# Fitting a minibinder to a heme-binding protein

How does a small protein cover a patch of aromatic and aliphatic side chains while also satisfying the arginines and exposed backbone around it? This site on a heme-binding protein poses that problem to a 69-residue minibinder.

Target sequence: MKSKYYLTQADAEFLMEEAQKYAIEHNFKVSIAIVDETSSLLLMKRLDGASPLSSHLCLEKAKCSSISGRPSKFYEELLQSGRLGFLSMPSAQGMLEGGKPIIYDGQILGAIGVSGVQSFEDAEIAQHAIDTFLKKQNS

Starting binder: SSPFIDALDKAAEDKDLDAMDKLFEENKEDYDPDDLAFQPLDLKNPDDQKLAYALFVYNVLKREKLAQQ

Predicted starting complex, target first:
């Protein structure tokens, strides 16, 4: 029998707060979504000035990363290489840079997805929140 | 390309979860899906592209099966 970690609602709030602070500090107008290990929504915010489309895409990017345990950029690159069968998959619309998996102790806990600015900036916001969250767990 | 990877790619294309489960179980020493989730993959390698696709399909199908229970 093996222990299983999972994201709580409080964990989702911590992740969101850190992502939102980073975005506001850099004047990035984004939407942010956090999903659990089943790709089910835990928390989502569209910051003022972020497009309505960004709210859809941040969720799809988060789902892509939660399903795979990989950054959503990985699947963007597979599509670019011609592996078009991925277009038939759930969350195919999220196969764009900006989603990052939350991994702790060899377990996929879920993911965070960001959309609204350059895709590498979306990914920076996501990664900052994860790095801060994981650092807190290890202190 | 590996015969295992070719068989897995075919099963993923067919969305055949039972076939995928058998393939992973028979090859678990080298291809454990729990370990593969975190293994670096080279997107320039055709076998790694097939494996990435199959792992995504497998994770989707496993989650769908669990949701039906």
């Amino acid at each position: 029998m093996k222990s299983k970690y999972y994201l709580t609602q409080a964990d989702a709030e911590f992740l969101m707060e850190e992502a939102q602070k980073y975005a506001i500090e850099h004047n990035f107008k984004v939407s942010i979504a956090i999903v659990d290990e089943t790709s089910s929504l835990l928390l989502m915010k569209r910051l003022d000035g972020a497009s309505p489309l960004s709210s859809h895409l941040c969720l799809e990017k988060a789902k892509c990363s939660s399903i795979s345990g990989r950054p959503s950029k990985f699947y963007e690159e597979l599509l670019q290489s011609g592996r078009l069968g991925f277009l038939s998959m759930p969350s195919a619309q999220g196969m764009l840079e900006g989603g990052k998996p939350i991994i702790y102790d060899g377990q996929i806990l879920g993911a965070i997805g960001v959309s609204g600015v350059q895709s590498f900036e979306d990914a920076e916001i996501a990664q900052h929140a994860i790095d801060t969250f994981l650092k807190k767990q290890n202190s | 390309s590996s015969p295992f990877i070719d068989a897995l790619d075919k099963a993923a294309e067919d969305k055949d979860l039972d076939a995928m489960d058998k393939l992973f179980e028979e090859n678990k020493e080298d291809y454990d899906p729990d370990d593969l989730a975190f293994q670096p993959l080279d997107l320039k390698n055709p076998d790694d592209q097939k494996l990435a696709y199959a792992l995504f399909v497998y994770n989707v199908l496993k989650r769908e099966k669990l949701a039906q229970q």

All structures and binding changes here are computational predictions rather than observations. Each mutant is built on and compared with the template, the best design so far. Mutations always belong to the binder.

## Helix 4 and the approach to it

The first mutant combines L41W, F56G and R63K. Loop residue L41 rests against target R70 and F74. In helix 4, F56 nestles among target I67, S68, Y75, F86, M89 and M95, while R63 hydrogen-bonds to target S39 and the backbone of E37 and S66. With these mutations, the complex is predicted to form far less readily. No reliable pose emerges. Emptying the phenylalanine's pocket is a plausible cause, though it is not tested alone.

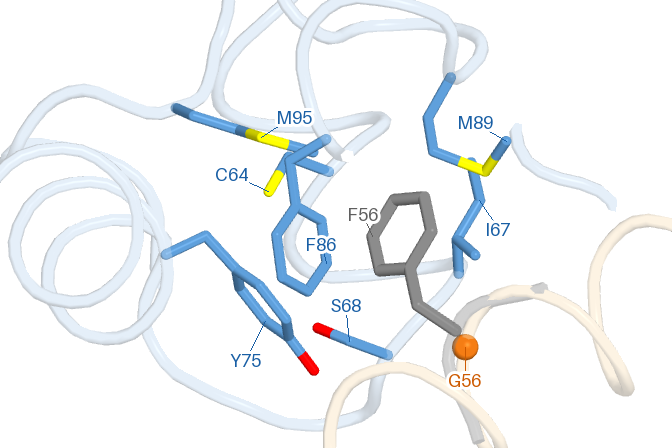
F56G on the template's pose near target I67, Y75 and F86, with old side chains gray, new ones orange and target residues blue. These views use one predicted model apiece and draw its polar contacts as dashes; the text follows the consensus of the predictions, so the two can differ.

A37E alters a helix 3 alanine that only grazes target S68, G69 and R70. Per the model, affinity probably stays about the same. The glutamate reaches target I108 but forms no salt bridge with R70, and the template stands.

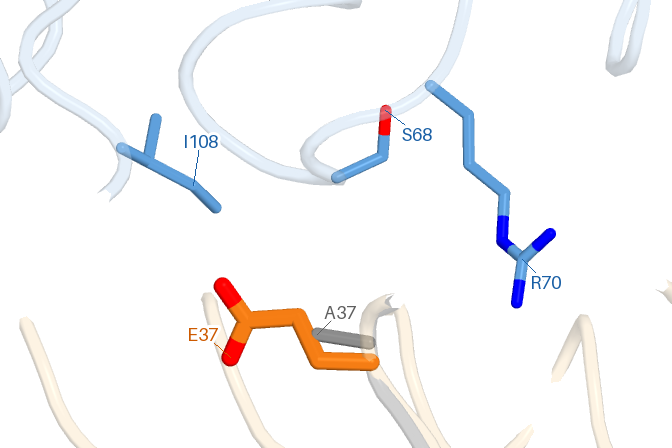
A37E with target S68, R70 and I108.

Next come L41Y, L43P and Q49R. Beside L41, loop residue L43 lies on target F74, E77 and L78, and Q49 in helix 4 touches target L78 and R83. As a result of these mutations, predicted affinity decreases. The pose is uncertain, but proline may distort the loop, or the new arginine may repel target R83.

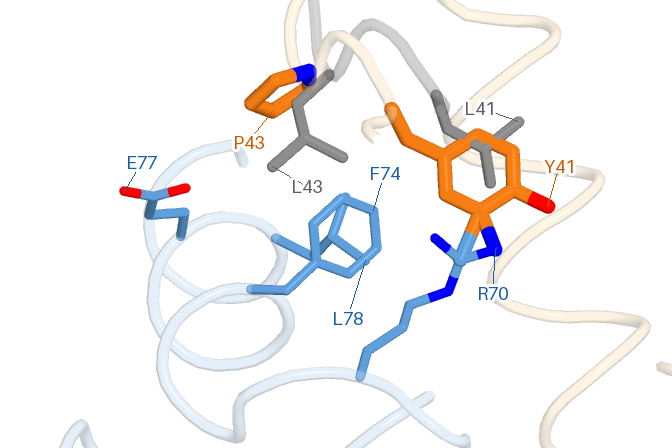
L41Y and L43P with target R70, F74, E77 and L78.

F56Y and R63Q change the pocket-filling ring and the hydrogen-bonding arginine. If the binder undergoes both, its complex is expected to form less readily. No dependable structure shows why. A buried hydroxyl might lack a partner, and glutamine has less reach than arginine.

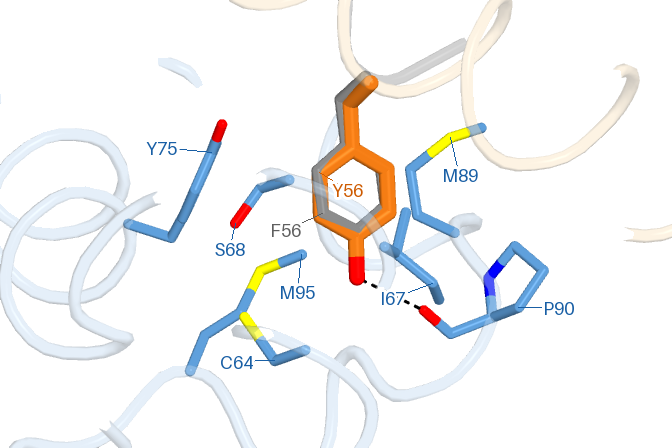
F56Y with target I67, Y75, M89 and M95.

## The flanks and the loop over target F74

K15W replaces a loop lysine that brushes target S88 and M89. Per the model, it probably lowers affinity. Both the tryptophan and binder Y53 now pack against target M89, so the added contacts leave the loss unexplained.

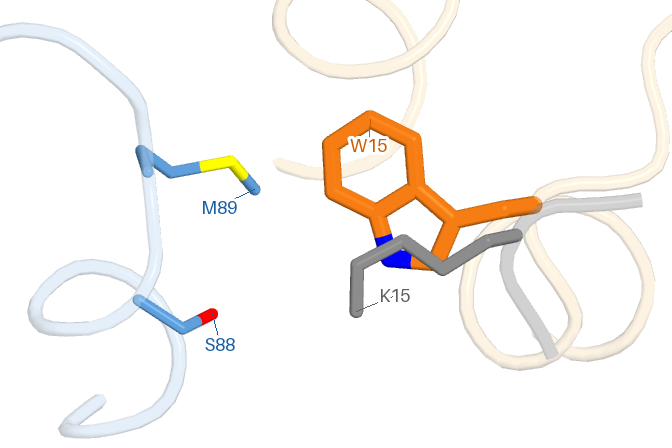
K15W with target S88 and M89.

A37L returns to the alanine skirting target S68 to R70. Predicted affinity roughly holds, and the template is kept. The leucine meets target I108 and gains a backbone hydrogen bond with R70. Since charged and greasy replacements fare alike, this position seems permissive.

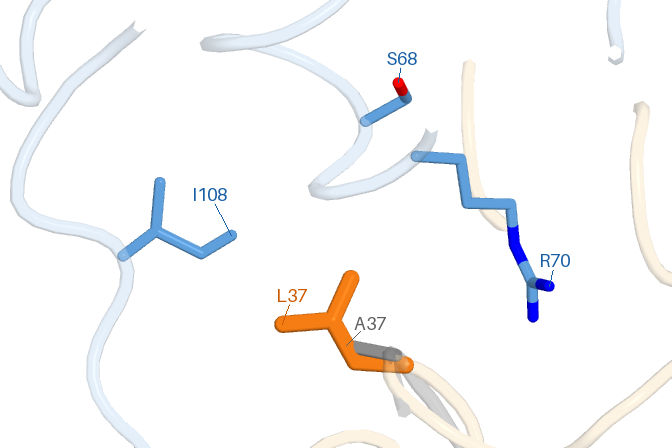
A37L with target S68, R70 and I108.

L41E puts a carboxylate where leucine lies on target R70 and F74. The complex is predicted to form far less readily, with no trustworthy pose. Any attraction to the arginine apparently fails to repay the lost hydrophobic fit. The earlier mutants with aromatic rings here also lose, so shape may matter too.

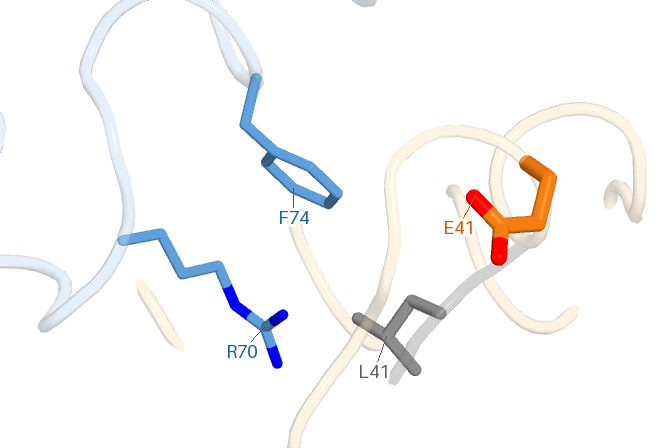
L41E on the template's pose, with target R70 and F74.

D9S, L36D and L43A arrive together. D9 in helix 1 forms a salt bridge with target R83, L36 in helix 3 makes a backbone hydrogen bond with target R70, and L43 covers target F74 and L78. Per the model, affinity probably falls sharply. The pose is unresolved, and lost charge pairing, lost packing or the new aspartate could each contribute.

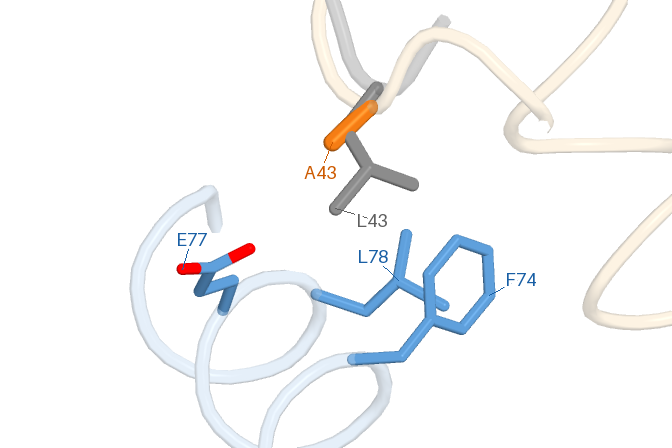
L43A on the template's pose, with target F74, E77 and L78.

## The length of helix 4 and its supports

Y53H, V57I and R63F all lie in helix 4. Y53 contacts target R83, G85 and F86, V57 touches target M89, and R63 supplies its polar network. As a result of the combination, computed affinity drops steeply. No convincing pose remains. A phenyl ring cannot donate arginine's hydrogen bonds, which may explain part of the loss.

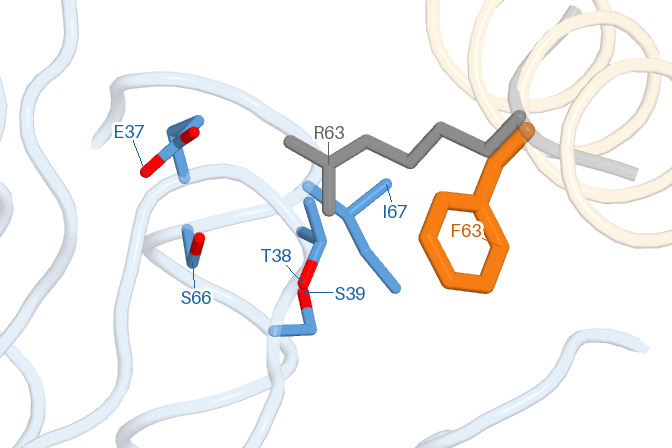
R63F on the template's pose, with target E37, T38, S39, S66 and I67.

L41Q, L43T and R63I replace the leucines on target F74 and the arginine bonded to target S39. If the binder undergoes all three, its complex is expected to form far less readily. Placement is again uncertain. The likely trouble is reversed chemistry, with polar groups facing a greasy surface and hydrocarbon facing backbone carbonyls.

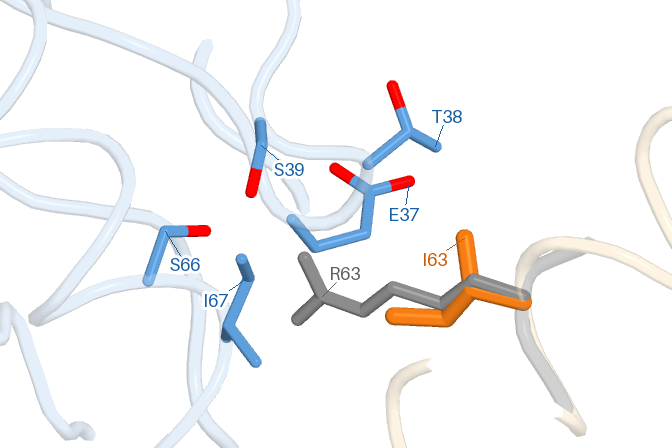
R63I on the template's pose, with target E37, T38, S39, S66 and I67.

D9A and F38W change the aspartate paired with target R83 and the helix 3 ring lying on target I103, G106 and I108. Per the model, they probably weaken binding greatly. Without a credible pose, the missing salt bridge and the bulkier ring both remain suspects.

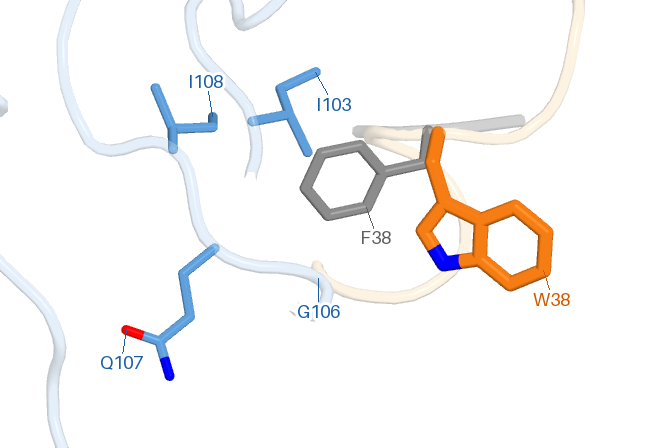
F38W on the template's pose, with target I103, G106, Q107 and I108.

The next mutant carries K15M, Q39R and A52P. K15 skims target M89, loop residue Q39 makes a backbone hydrogen bond with target R70, and A52 in helix 4 touches target F74. Predicted affinity decreases substantially, and no firm pose is found. Proline, lacking an amide hydrogen, may disrupt the helix.

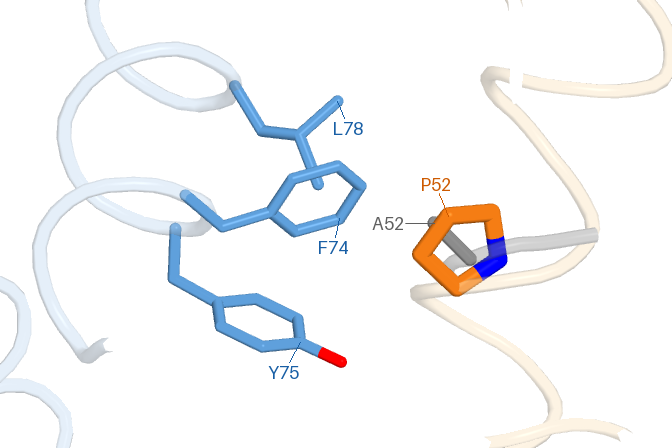
A52P with target F74, Y75 and L78.

## Around target R70 and R83

A37Q and Q39R alter the alanine near target R70 and the glutamine bonded to it. With both, the complex is predicted to form more readily, and this mutant becomes the template. R39 keeps the backbone bond and Q37 adds another to target R70. A37L made such a bond without benefit, so the contacts do not settle the cause. The result does suggest that Q39R was not the previous mutant's main problem.

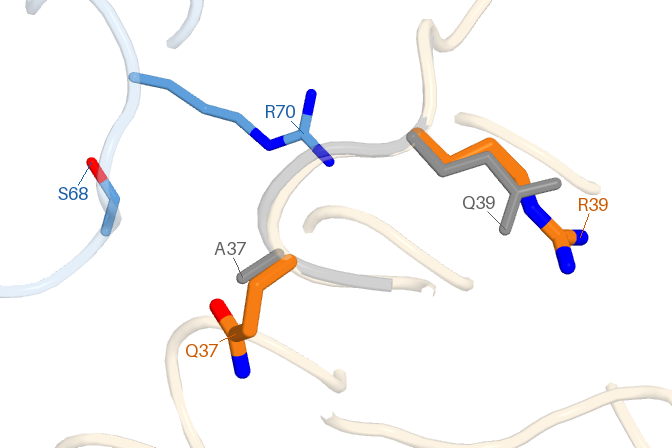
A37Q and Q39R with target S68 and R70.

Y53A removes the ring lying against target R83, G85 and F86. Per the model, it probably boosts affinity, and it is carried forward. Alanine still touches target R83 and F86. Elsewhere, binder A52 gains a backbone hydrogen bond with target Y75, V60 reaches target I67, and R63 reaches target T38. Removing bulk seems to let helix 4 settle more snugly.

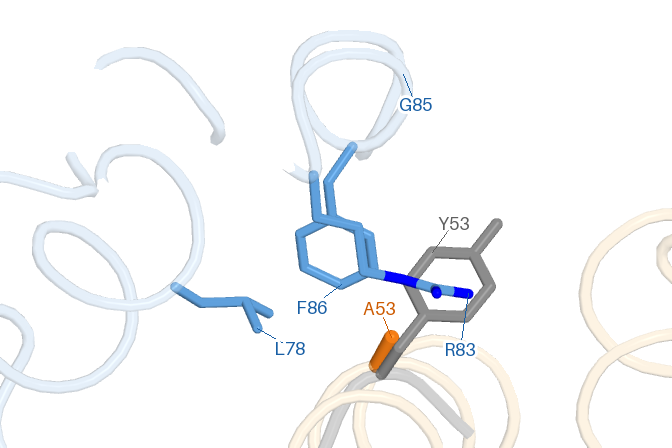
Y53A with target L78, R83, G85 and F86.

E13Q neutralizes a helix 1 glutamate with no persistent target contact. Computed affinity is essentially unchanged, so E13 stays. The glutamine only grazes target R83, suggesting that this charge matters little in the current template.

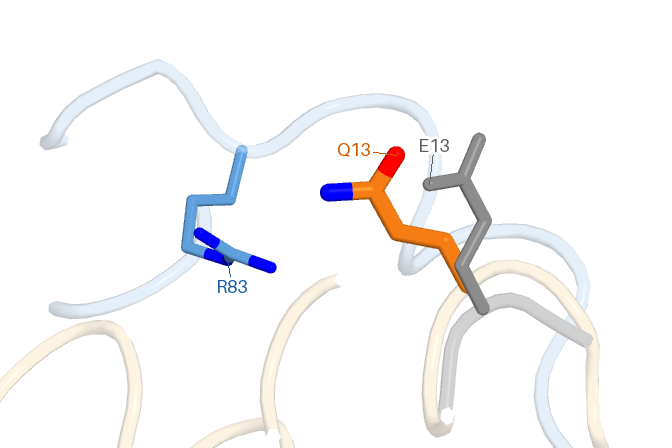
E13Q with target R83.

F38L, L43I and A52G change the ring on target I103, G106 and I108, the leucine on target F74, E77 and L78, and the alanine against target F74 and Y75. Together they are predicted to make the complex form more readily, giving a new template. L38 retains target I103 and G106, I43 keeps the leucine's partners, and G52 keeps its bond to target Y75 but leaves F74. Binder V57 gains target F86, while Q37 loses its bond to target R70 and V60 loses target I67. Trimming may improve the fit, but no single mutation can be credited.

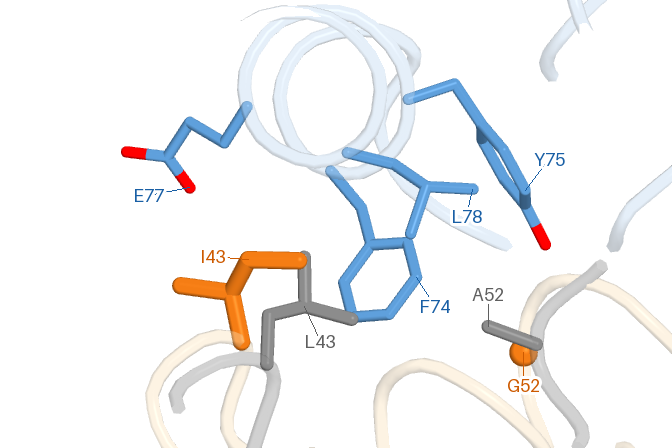
L43I and A52G with target F74, Y75, E77 and L78.

## What the target asks of a binder

The best design carries A37Q, F38L, Q39R, L43I, A52G and Y53A. It has a confidently modelled interface and is predicted to bind far better than the start.

Final binder: SSPFIDALDKAAEDKDLDAMDKLFEENKEDYDPDDLQLRPLDIKNPDDQKLGAALFVYNVLKREKLAQQ

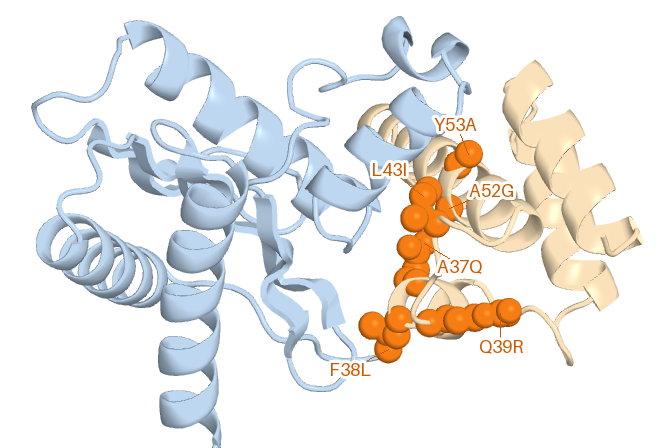
The final complex, with the target pale blue, the binder pale orange and changed side chains as orange spheres.

The predictions favor a binder with F56 in the pocket lined by target I67, Y75, F86, M89 and M95, and R63 donating hydrogen bonds around target E37, S39 and S66. Both are changed only in combinations, but every such mutant loses. Between them, binder V57 and V60 cover target F86, M89 and P90, and N59 bonds to the backbone of target I67.

The predictions also favor aliphatic side chains at binder positions 38, 41 and 43, and small residues at 52 and 53, with the clearest evidence for L41 and A53. In the final model, the backbones of binder L36 and R39 engage target R70, while D9 and E13 pair with target R83. Binder position 37 accepts varied chemistry.

The choices to avoid are glutamate at 41, tryptophan at 15 and, less certainly, proline at 43 or 52. At this site, a close fit appears to count for more than added bulk.